# Designing a nanobody against a cyclin-like domain

The target is a cyclin-like domain-containing protein from Clastoptera arizonana.

Target sequence: MYNSSTHFKNWTLSCEEDLLWKKLNVNIKYIKKLKETKGINDEFLLSAIEEQTIVQHYKIKLYDFCKRMVPKLPQNVINTAFHYYERFFLTVSVMEHHPKEILVTCVYLAAKIEEFFLPLFKFVANLKGNQENAREVILSKEIVILEYLNFNLVVYHPFKPLDGFFIHLKVGI

Starting nanobody, numbered sequentially along the chain: EVQLVESGGGLVQTGDSLRLSCAASGSSFDFFISAWFRQAPGKQRELVARVNFLGSPTYADFAKVRFTISRDTAKQTVYLQMSSLRPEDTAVYYCAVRAFYEPYWGQGTQVTVSS

Predicted starting complex, target first:
Amino acid sequence: MYNSSTHFKNWTLSCEEDLLWKKLNVNIKYIKKLKETKGINDEFLLSAIEEQTIVQHYKIKLYDFCKRMVPKLPQNVINTAFHYYERFFLTVSVMEHHPKEILVTCVYLAAKIEEFFLPLFKFVANLKGNQENAREVILSKEIVILEYLNFNLVVYHPFKPLDGFFIHLKVGI
Amino acid sequence: EVQLVESGGGLVQTGDSLRLSCAASGSSFDFFISAWFRQAPGKQRELVARVNFLGSPTYADFAKVRFTISRDTAKQTVYLQMSSLRPEDTAVYYCAVRAFYEPYWGQGTQVTVSS
Repeated sequence: MYNSSTHFKNWTLSCEEDLLWKKLNVNIKYIKKLKETKGINDEFLLSAIEEQTIVQHYKIKLYDFCKRMVPKLPQNVINTAFHYYERFFLTVSVMEHHPKEILVTCVYLAAKIEEFFLPLFKFVANLKGNQENAREVILSKEIVILEYLNFNLVVYHPFKPLDGFFIHLKVGI
Repeated sequence: EVQLVESGGGLVQTGDSLRLSCAASGSSFDFFISAWFRQAPGKQRELVARVNFLGSPTYADFAKVRFTISRDTAKQTVYLQMSSLRPEDTAVYYCAVRAFYEPYWGQGTQVTVSS
């Protein structure tokens, strides 16, 4: 009996090609925006492959951060944080939003959404460096991430006004 | 904000070596691209070398054999090791880094190579 493994391999390759095309389009679109607004030198632009490498590097940092977190994060929080991080960088260039800021904010947001409530001052205690600056970055990037993830919210809500819903989940924190 | 300070320039003889340093301050981010450019009098600024986030360097043809770019990410410092210097290497050398929207530039350091 023939195995349809050739069809599976072709399907898998087509999906990978679609993802690469989407990543290339994100890169090209943002480079065009930069050249139109800033006239930036080509030597400072990142290729789509370089962007993908940076995204994967900070995905490893996201995992390491989750594993050293105090208090320990539930696995559903960790999984949700990875989901937010991966989806954000499907449509956003690392040249627009730095993955280091996005990854920590994804963890904080995932904790809130998964109802593992952690006060922001306790969360930032897990970060090295200036904690006041980290607090400001997390608060500002939280809204940005929610906006880029909005089609999940549209799928789950028939009436559409969901941005206020996530903001109100901060009661008690 | 990011500030870049170049050092290590000066007057040297043909055949000498020189190490340029560029220290960044005011940023906690890793730089995606770090680079050295140079500009001789009356000429356009040109790339000497760049290094990407993973430490992969790219060199101009004139620099491939004689120059080495490197970085110390913990100190946020980028280096240019120049060997076998020639009078045509005389220029102002600028460091530049890219983290976000625009690159940051240093003010430049003069390198002069005499015969």

All structures and effects on binding here are computed predictions, plausible guesses rather than measurements.

## Variant 1

Problem: The starting nanobody is the reference, the design to beat. Its CDR3 residue Tyr101 only grazes target Tyr30, Lys38, Ile40 and Met95. What does Tyr101 to Leu do?

Solution: Predicted binding is essentially unchanged, so the reference stays. Leucine also just brushes the target, suggesting that this position contributes little.

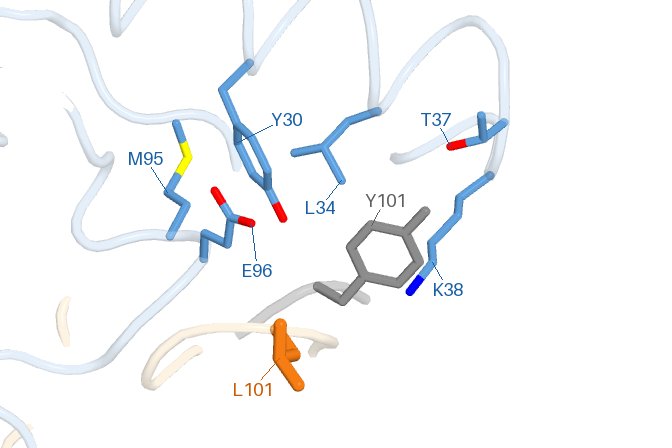
Tyr101 to Leu near target Tyr30, Lys38 and Met95, with the old side chain gray, the new one orange and target residues blue. In every panel, a dashed line is a polar contact in that particular model; the discussion ignores those that don't recur across predictions.

## Variant 2

Problem: Phe100 in CDR3 rests against target His97 and His98. How does Phe100 to Val fare?

Solution: Predicted binding is much stronger, and this becomes the reference. Valine keeps both histidines and adds target Met95 and Glu96, while nanobody Arg50 gains a hydrogen bond to the backbone of target Leu45. A compact side chain probably settles closer to this loop.

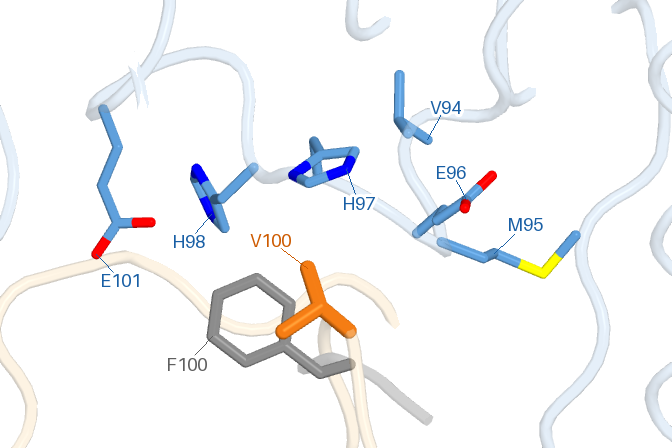
Phe100 to Val beside target Met95, Glu96, His97 and His98.

## Variant 3

Problem: Pro103 in CDR3 touches target Ile40 and Phe44. What follows from Pro103 to Ile?

Solution: The mutation is predicted to destabilize the complex greatly. Isoleucine keeps only Phe44, and the nanobody shifts, losing CDR1 contacts with target His98 and Lys100. Proline's rigidity may hold CDR3 in shape.

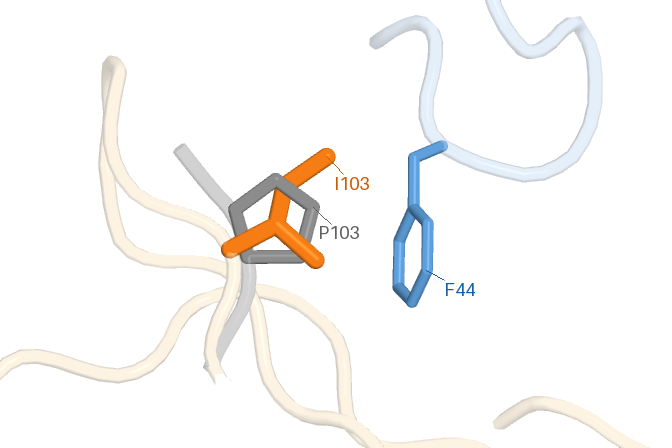
Pro103 to Ile, overlaid near target Phe44.

## Variant 4

Problem: Phe29 in CDR1 lies against target His98, Lys100 and Glu101, while Tyr101 in CDR3 skims target Met95. How do Phe29 to Leu and Tyr101 to Asn fare together?

Solution: The pair is computed to be favorable and joins the reference. Both positions keep their partners, and framework Phe37 gains contact with target Glu43. Neither mutation can be credited separately.

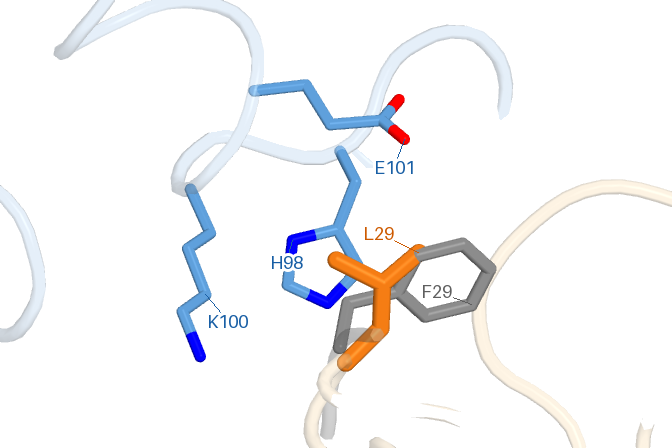
Phe29 to Leu beside target His98, Lys100 and Glu101.

## Variant 5

Problem: Phe32 in CDR1 sits among target Leu46, Ile54, Val94 and His98. What is the effect of Phe32 to Leu?

Solution: Predicted binding is weaker. Leucine reaches the same residues but probably fills this largely hydrophobic pocket less completely.

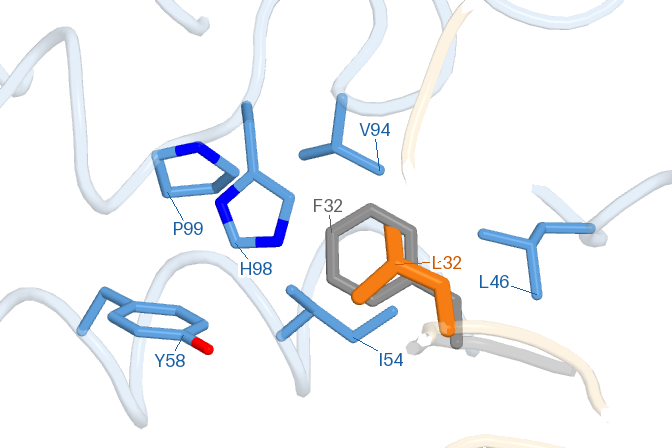
Phe32 to Leu among target Leu46, Ile54, Val94 and His98.

## Variant 6

Problem: Leu29 in CDR1 contacts target His98, Lys100 and Glu101. What happens with Leu29 to Ile?

Solution: This is computed to be highly unfavorable, and no reliable binding arrangement emerges. Branching next to the backbone may disturb CDR1, though there are no contacts to confirm it.

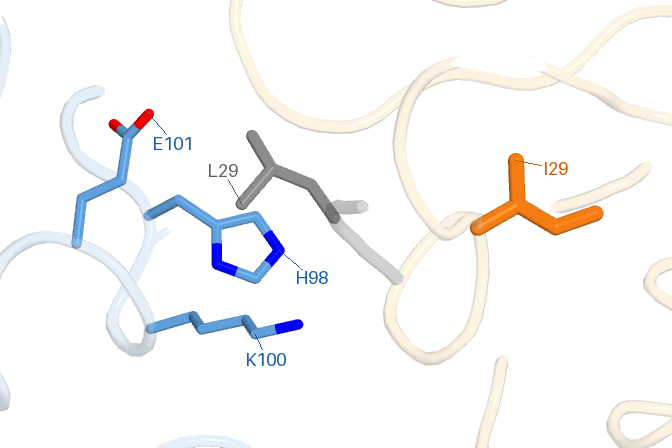
Leu29 to Ile, overlaid near target His98, Lys100 and Glu101.

## Variant 7

Problem: Phe53 in CDR2 touches target Ile54, His57 and Tyr58, and Val100 in CDR3 lines the target loop from Met95 to His98. What do Phe53 to Ala and Val100 to Leu do together?

Solution: They are predicted to destabilize the complex. Alanine makes no lasting contact, and leucine loses target Glu96. Either loss could be responsible.

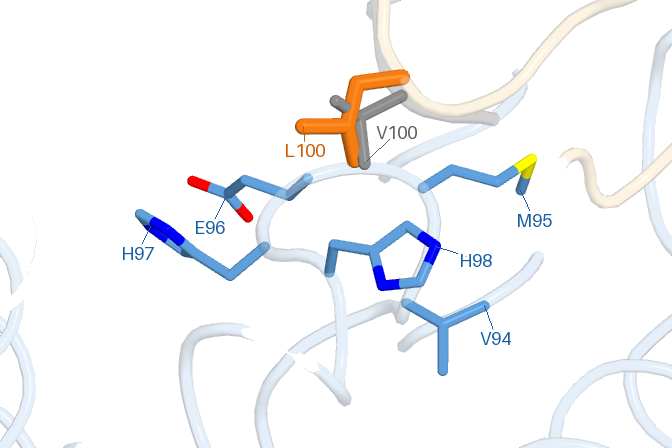
Val100 to Leu beside target residues Val94 to His98.

## Variant 8

Problem: Phe32 in CDR1 occupies the pocket of target Leu46, Ile54, Val94 and His98. How does Phe32 to His fare?

Solution: Predicted binding is far weaker. Histidine finds no steady partner, and the nanobody moves, loosening CDR1 from target His98 and Lys100. Together with the leucine result, this suggests the pocket needs both bulk and hydrophobicity.

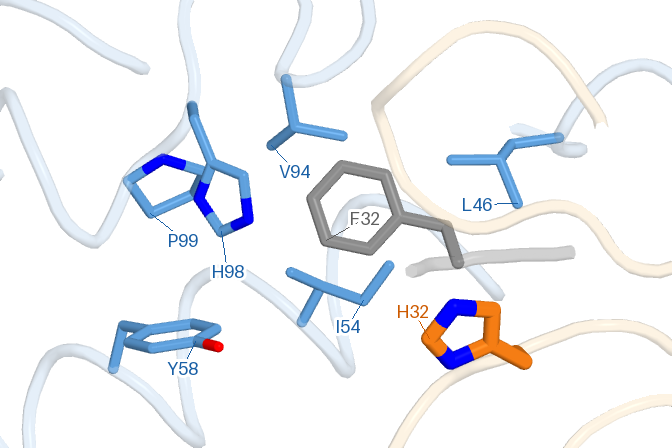
Phe32 to His among target Leu46, Ile54, Val94 and His98.

## Variant 9

Problem: Arg50 in CDR2 forms a salt bridge with target Glu50 and a hydrogen bond to the backbone of target Glu43. Glu102 in CDR3 touches target Lys38. What follows from Arg50 to Ser with Glu102 to Pro?

Solution: The combination is computed to be very unfavorable, leaving the nanobody's placement uncertain. Serine cannot replace the salt bridge, and proline may distort CDR3, but their effects cannot be separated.

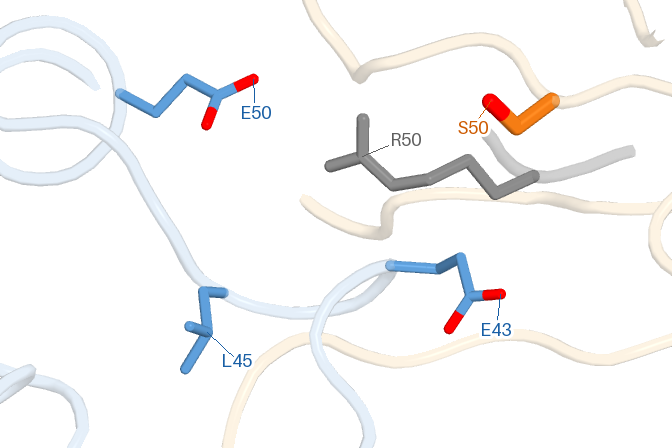
Arg50 to Ser near target Glu43, Leu45 and Glu50.

## Variant 10

Problem: Phe53 in CDR2 lies against Ile54, His57 and Tyr58 on a target helix. What does Phe53 to Leu do?

Solution: The mutation is predicted to stabilize the complex and enters the reference. Leucine keeps Ile54 and Tyr58, while nanobody Leu54 takes over His57 and nanobody Phe32 reaches target Pro99. Although CDR3 loses some contacts, the smaller side chain may let its neighbors fit better.

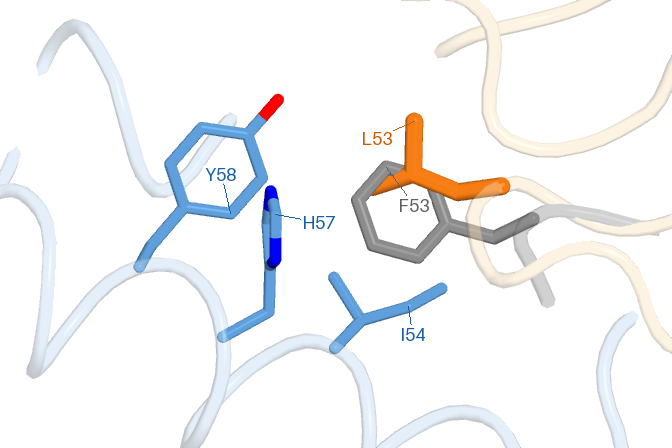
Phe53 to Leu beside target Ile54, His57 and Tyr58.

## Variant 11

Problem: Leu53 in CDR2 touches target Ile54 and Tyr58, and Pro103 in CDR3 touches target Phe44. How do Leu53 to Lys and Pro103 to Ile fare?

Solution: Predicted binding is much weaker. Lysine loses Ile54, while isoleucine touches target Ile40 and Phe44. Pro103 to Ile was already strongly disfavored alone, so lysine's share is unclear.

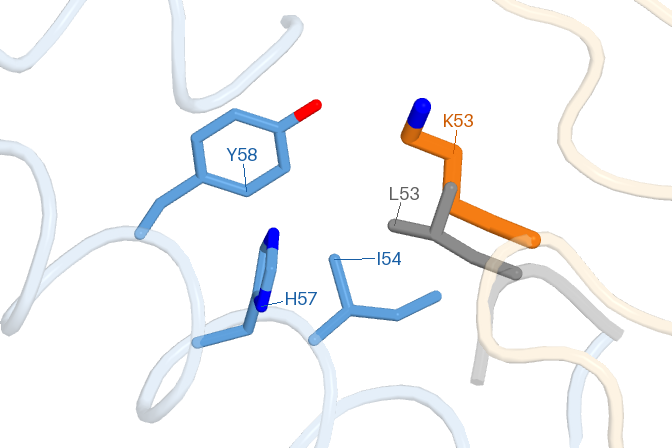
Leu53 to Lys beside target Ile54, His57 and Tyr58.

## Variant 12

Problem: Arg98 in CDR3 contacts target Ile40 and Phe44 and hydrogen-bonds to the latter's backbone. What happens with Arg98 to Ala?

Solution: A large destabilization of the complex is predicted. Alanine still touches Phe44, but the hydrogen bond disappears and the nanobody shifts. Arginine's reach and polar tip probably anchor it to this target loop.

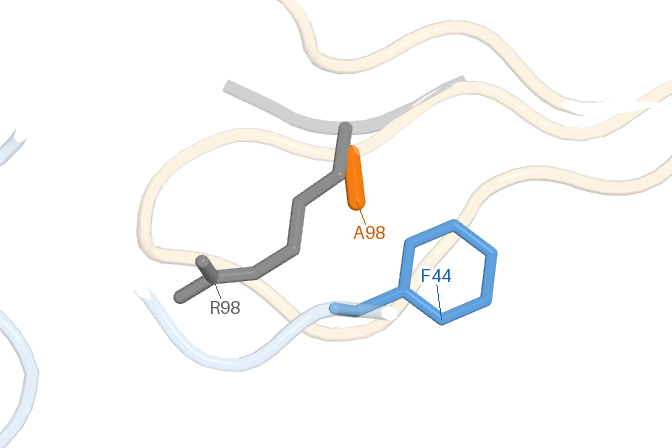
Arg98 to Ala, overlaid near target Phe44.

## Variant 13

Problem: Leu29 in CDR1 meets target His98, Lys100 and Glu101, while Leu53 in CDR2 meets target Ile54 and Tyr58. What is the effect of Leu29 to Arg with Leu53 to Tyr?

Solution: The pair is computed to be strongly unfavorable. Arginine loses Lys100 but forms a salt bridge with Glu101, and tyrosine hydrogen-bonds to target His57 and Tyr58. These contacts do not explain the result, and they show that added polar bonds need not help.

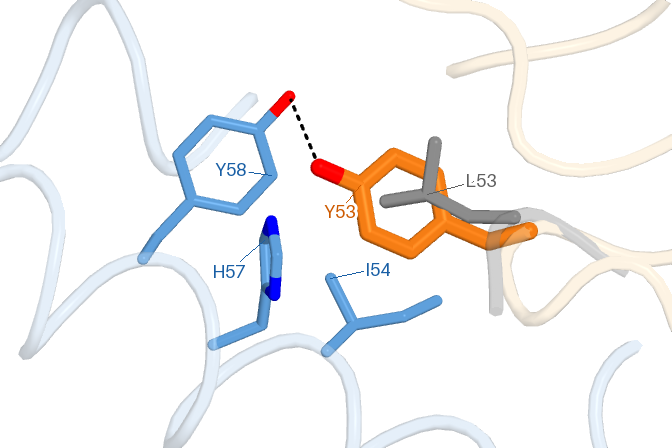
Leu53 to Tyr beside target Ile54, His57 and Tyr58.

## Variant 14

Problem: Arg50 in CDR2 pairs with target Glu50 and hydrogen-bonds to the backbone of target Glu43 and Leu45. Val100 in CDR3 touches target Met95 and His98. What do Arg50 to Val and Val100 to Leu do?

Solution: Predicted binding is far weaker, with no dependable placement of the nanobody. Both variants lacking Arg50 end this way, which implicates its polar bonds, though each carries a second mutation.

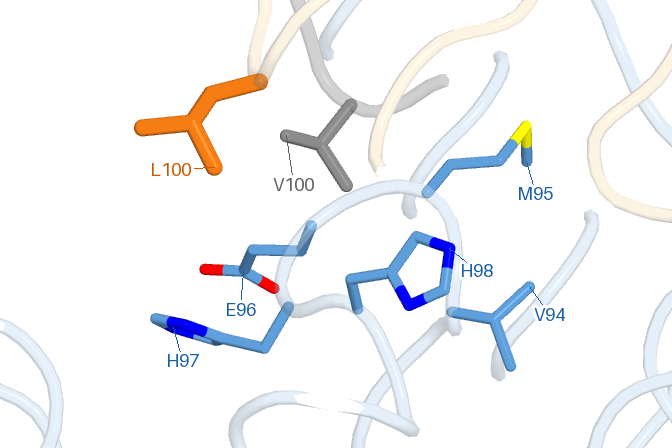
Val100 to Leu near target Met95, His97 and His98.

## Variant 15

Problem: Ala96 in CDR3 rests on target Phe44. How does Ala96 to Val fare?

Solution: It is computed to be unfavorable. Valine still touches Phe44, and nanobody Val100 regains target Glu96 and His97, so the contacts offer no explanation. Crowding is one possibility.

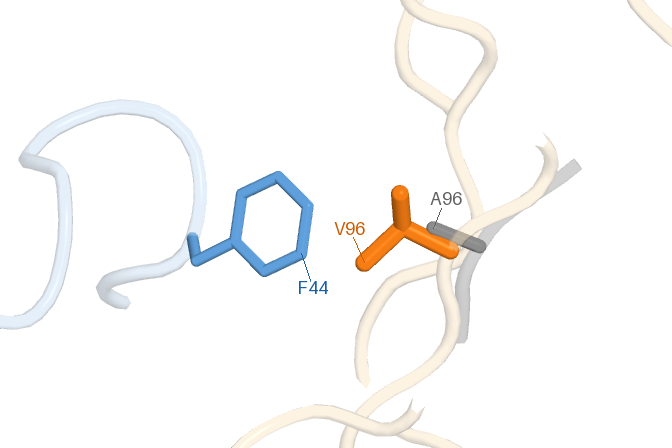
Ala96 to Val beside target Phe44.

## Variant 16

Problem: With Ala96 of the reference against target Phe44, what follows from Ala96 to Tyr?

Solution: This is predicted to destabilize the complex severely. Tyrosine touches Phe44 and hydrogen-bonds to its backbone, but the nanobody shifts and CDR1 loses contacts with target His98 and Lys100. The penalty grows from valine to tyrosine, suggesting limited room.

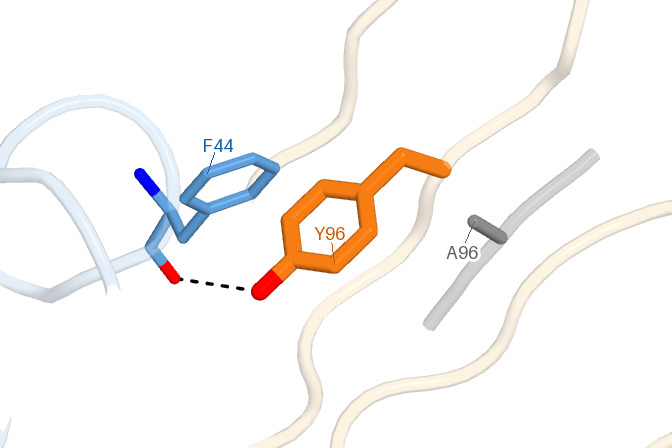
Ala96 to Tyr beside target Phe44.

## Variant 17

Problem: Leu54 in CDR2 lies against target Thr53 and His57. What does Leu54 to Asn do?

Solution: Predicted binding is much weaker. Asparagine makes no persistent contact, and the nanobody repositions, again at CDR1's expense. A nonpolar side chain probably helps seat CDR2 on the target helix.

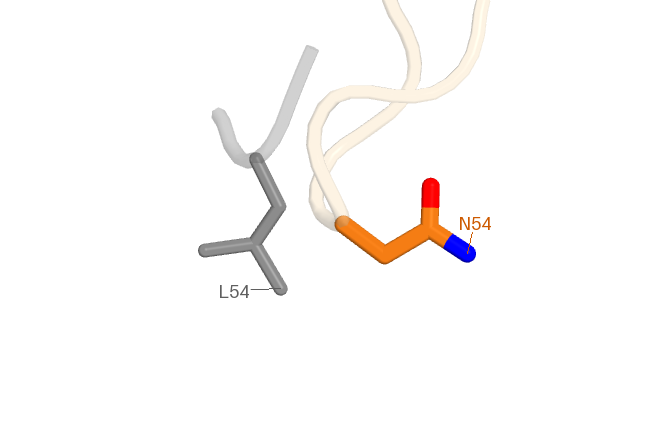
Leu54 to Asn, with the two nanobodies overlaid.

## Variant 18

Problem: Asp30 in CDR1 hydrogen-bonds to target Tyr58 and, through its own backbone, to target His98. What happens with Asp30 to Tyr?

Solution: The mutation is computed to be highly unfavorable. Tyrosine touches His98 and hydrogen-bonds to target Lys100, but the original bonds vanish, and nanobody Ser28 and Leu29 lose contacts too. The large ring probably disrupts CDR1's fit.

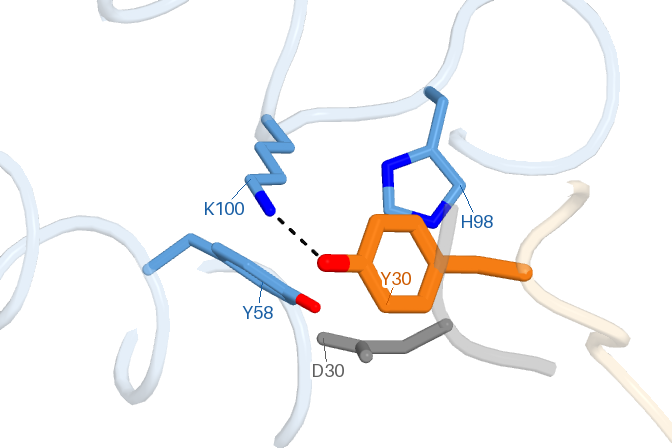
Asp30 to Tyr near target Tyr58, His98 and Lys100.

## What the target wants

The best design is variant 10, combining Phe29 to Leu, Phe53 to Leu, Phe100 to Val and Tyr101 to Asn. Its predicted binding is far stronger than the starting nanobody's, and its interface is modelled with confidence.

Final sequence: EVQLVESGGGLVQTGDSLRLSCAASGSSLDFFISAWFRQAPGKQRELVARVNLLGSPTYADFAKVRFTISRDTAKQTVYLQMSSLRPEDTAVYYCAVRAVNEPYWGQGTQVTVSS

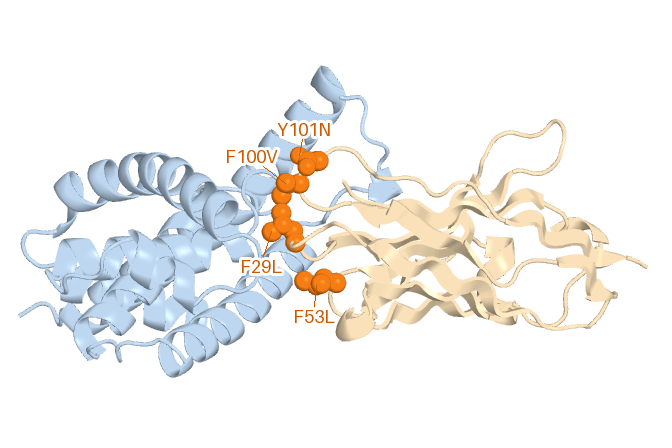
The final complex, with the target pale blue, the nanobody pale orange and the mutated side chains as orange spheres.

The predictions favor a large hydrophobic ring at nanobody position 32, in the pocket of target Leu46, Ile54 and Val94. They favor moderate aliphatic side chains elsewhere: Leu53 and Leu54 on the target helix, and Val100 and probably Leu29 beside target His98. Around target Phe44, they favor the nanobody's small Ala96 and rigid Pro103.

The favored polar anchors are nanobody Asp30 to target Tyr58, nanobody Arg98 to the backbone of target Phe44, and probably nanobody Arg50 to target Glu50. Nanobody position 101 appears tolerant.

On the nanobody, the predictions argue against polar replacements at 32 or 54, extra bulk at 30 or 96, isoleucine at 29 or 103, and trading an established anchor for new contacts.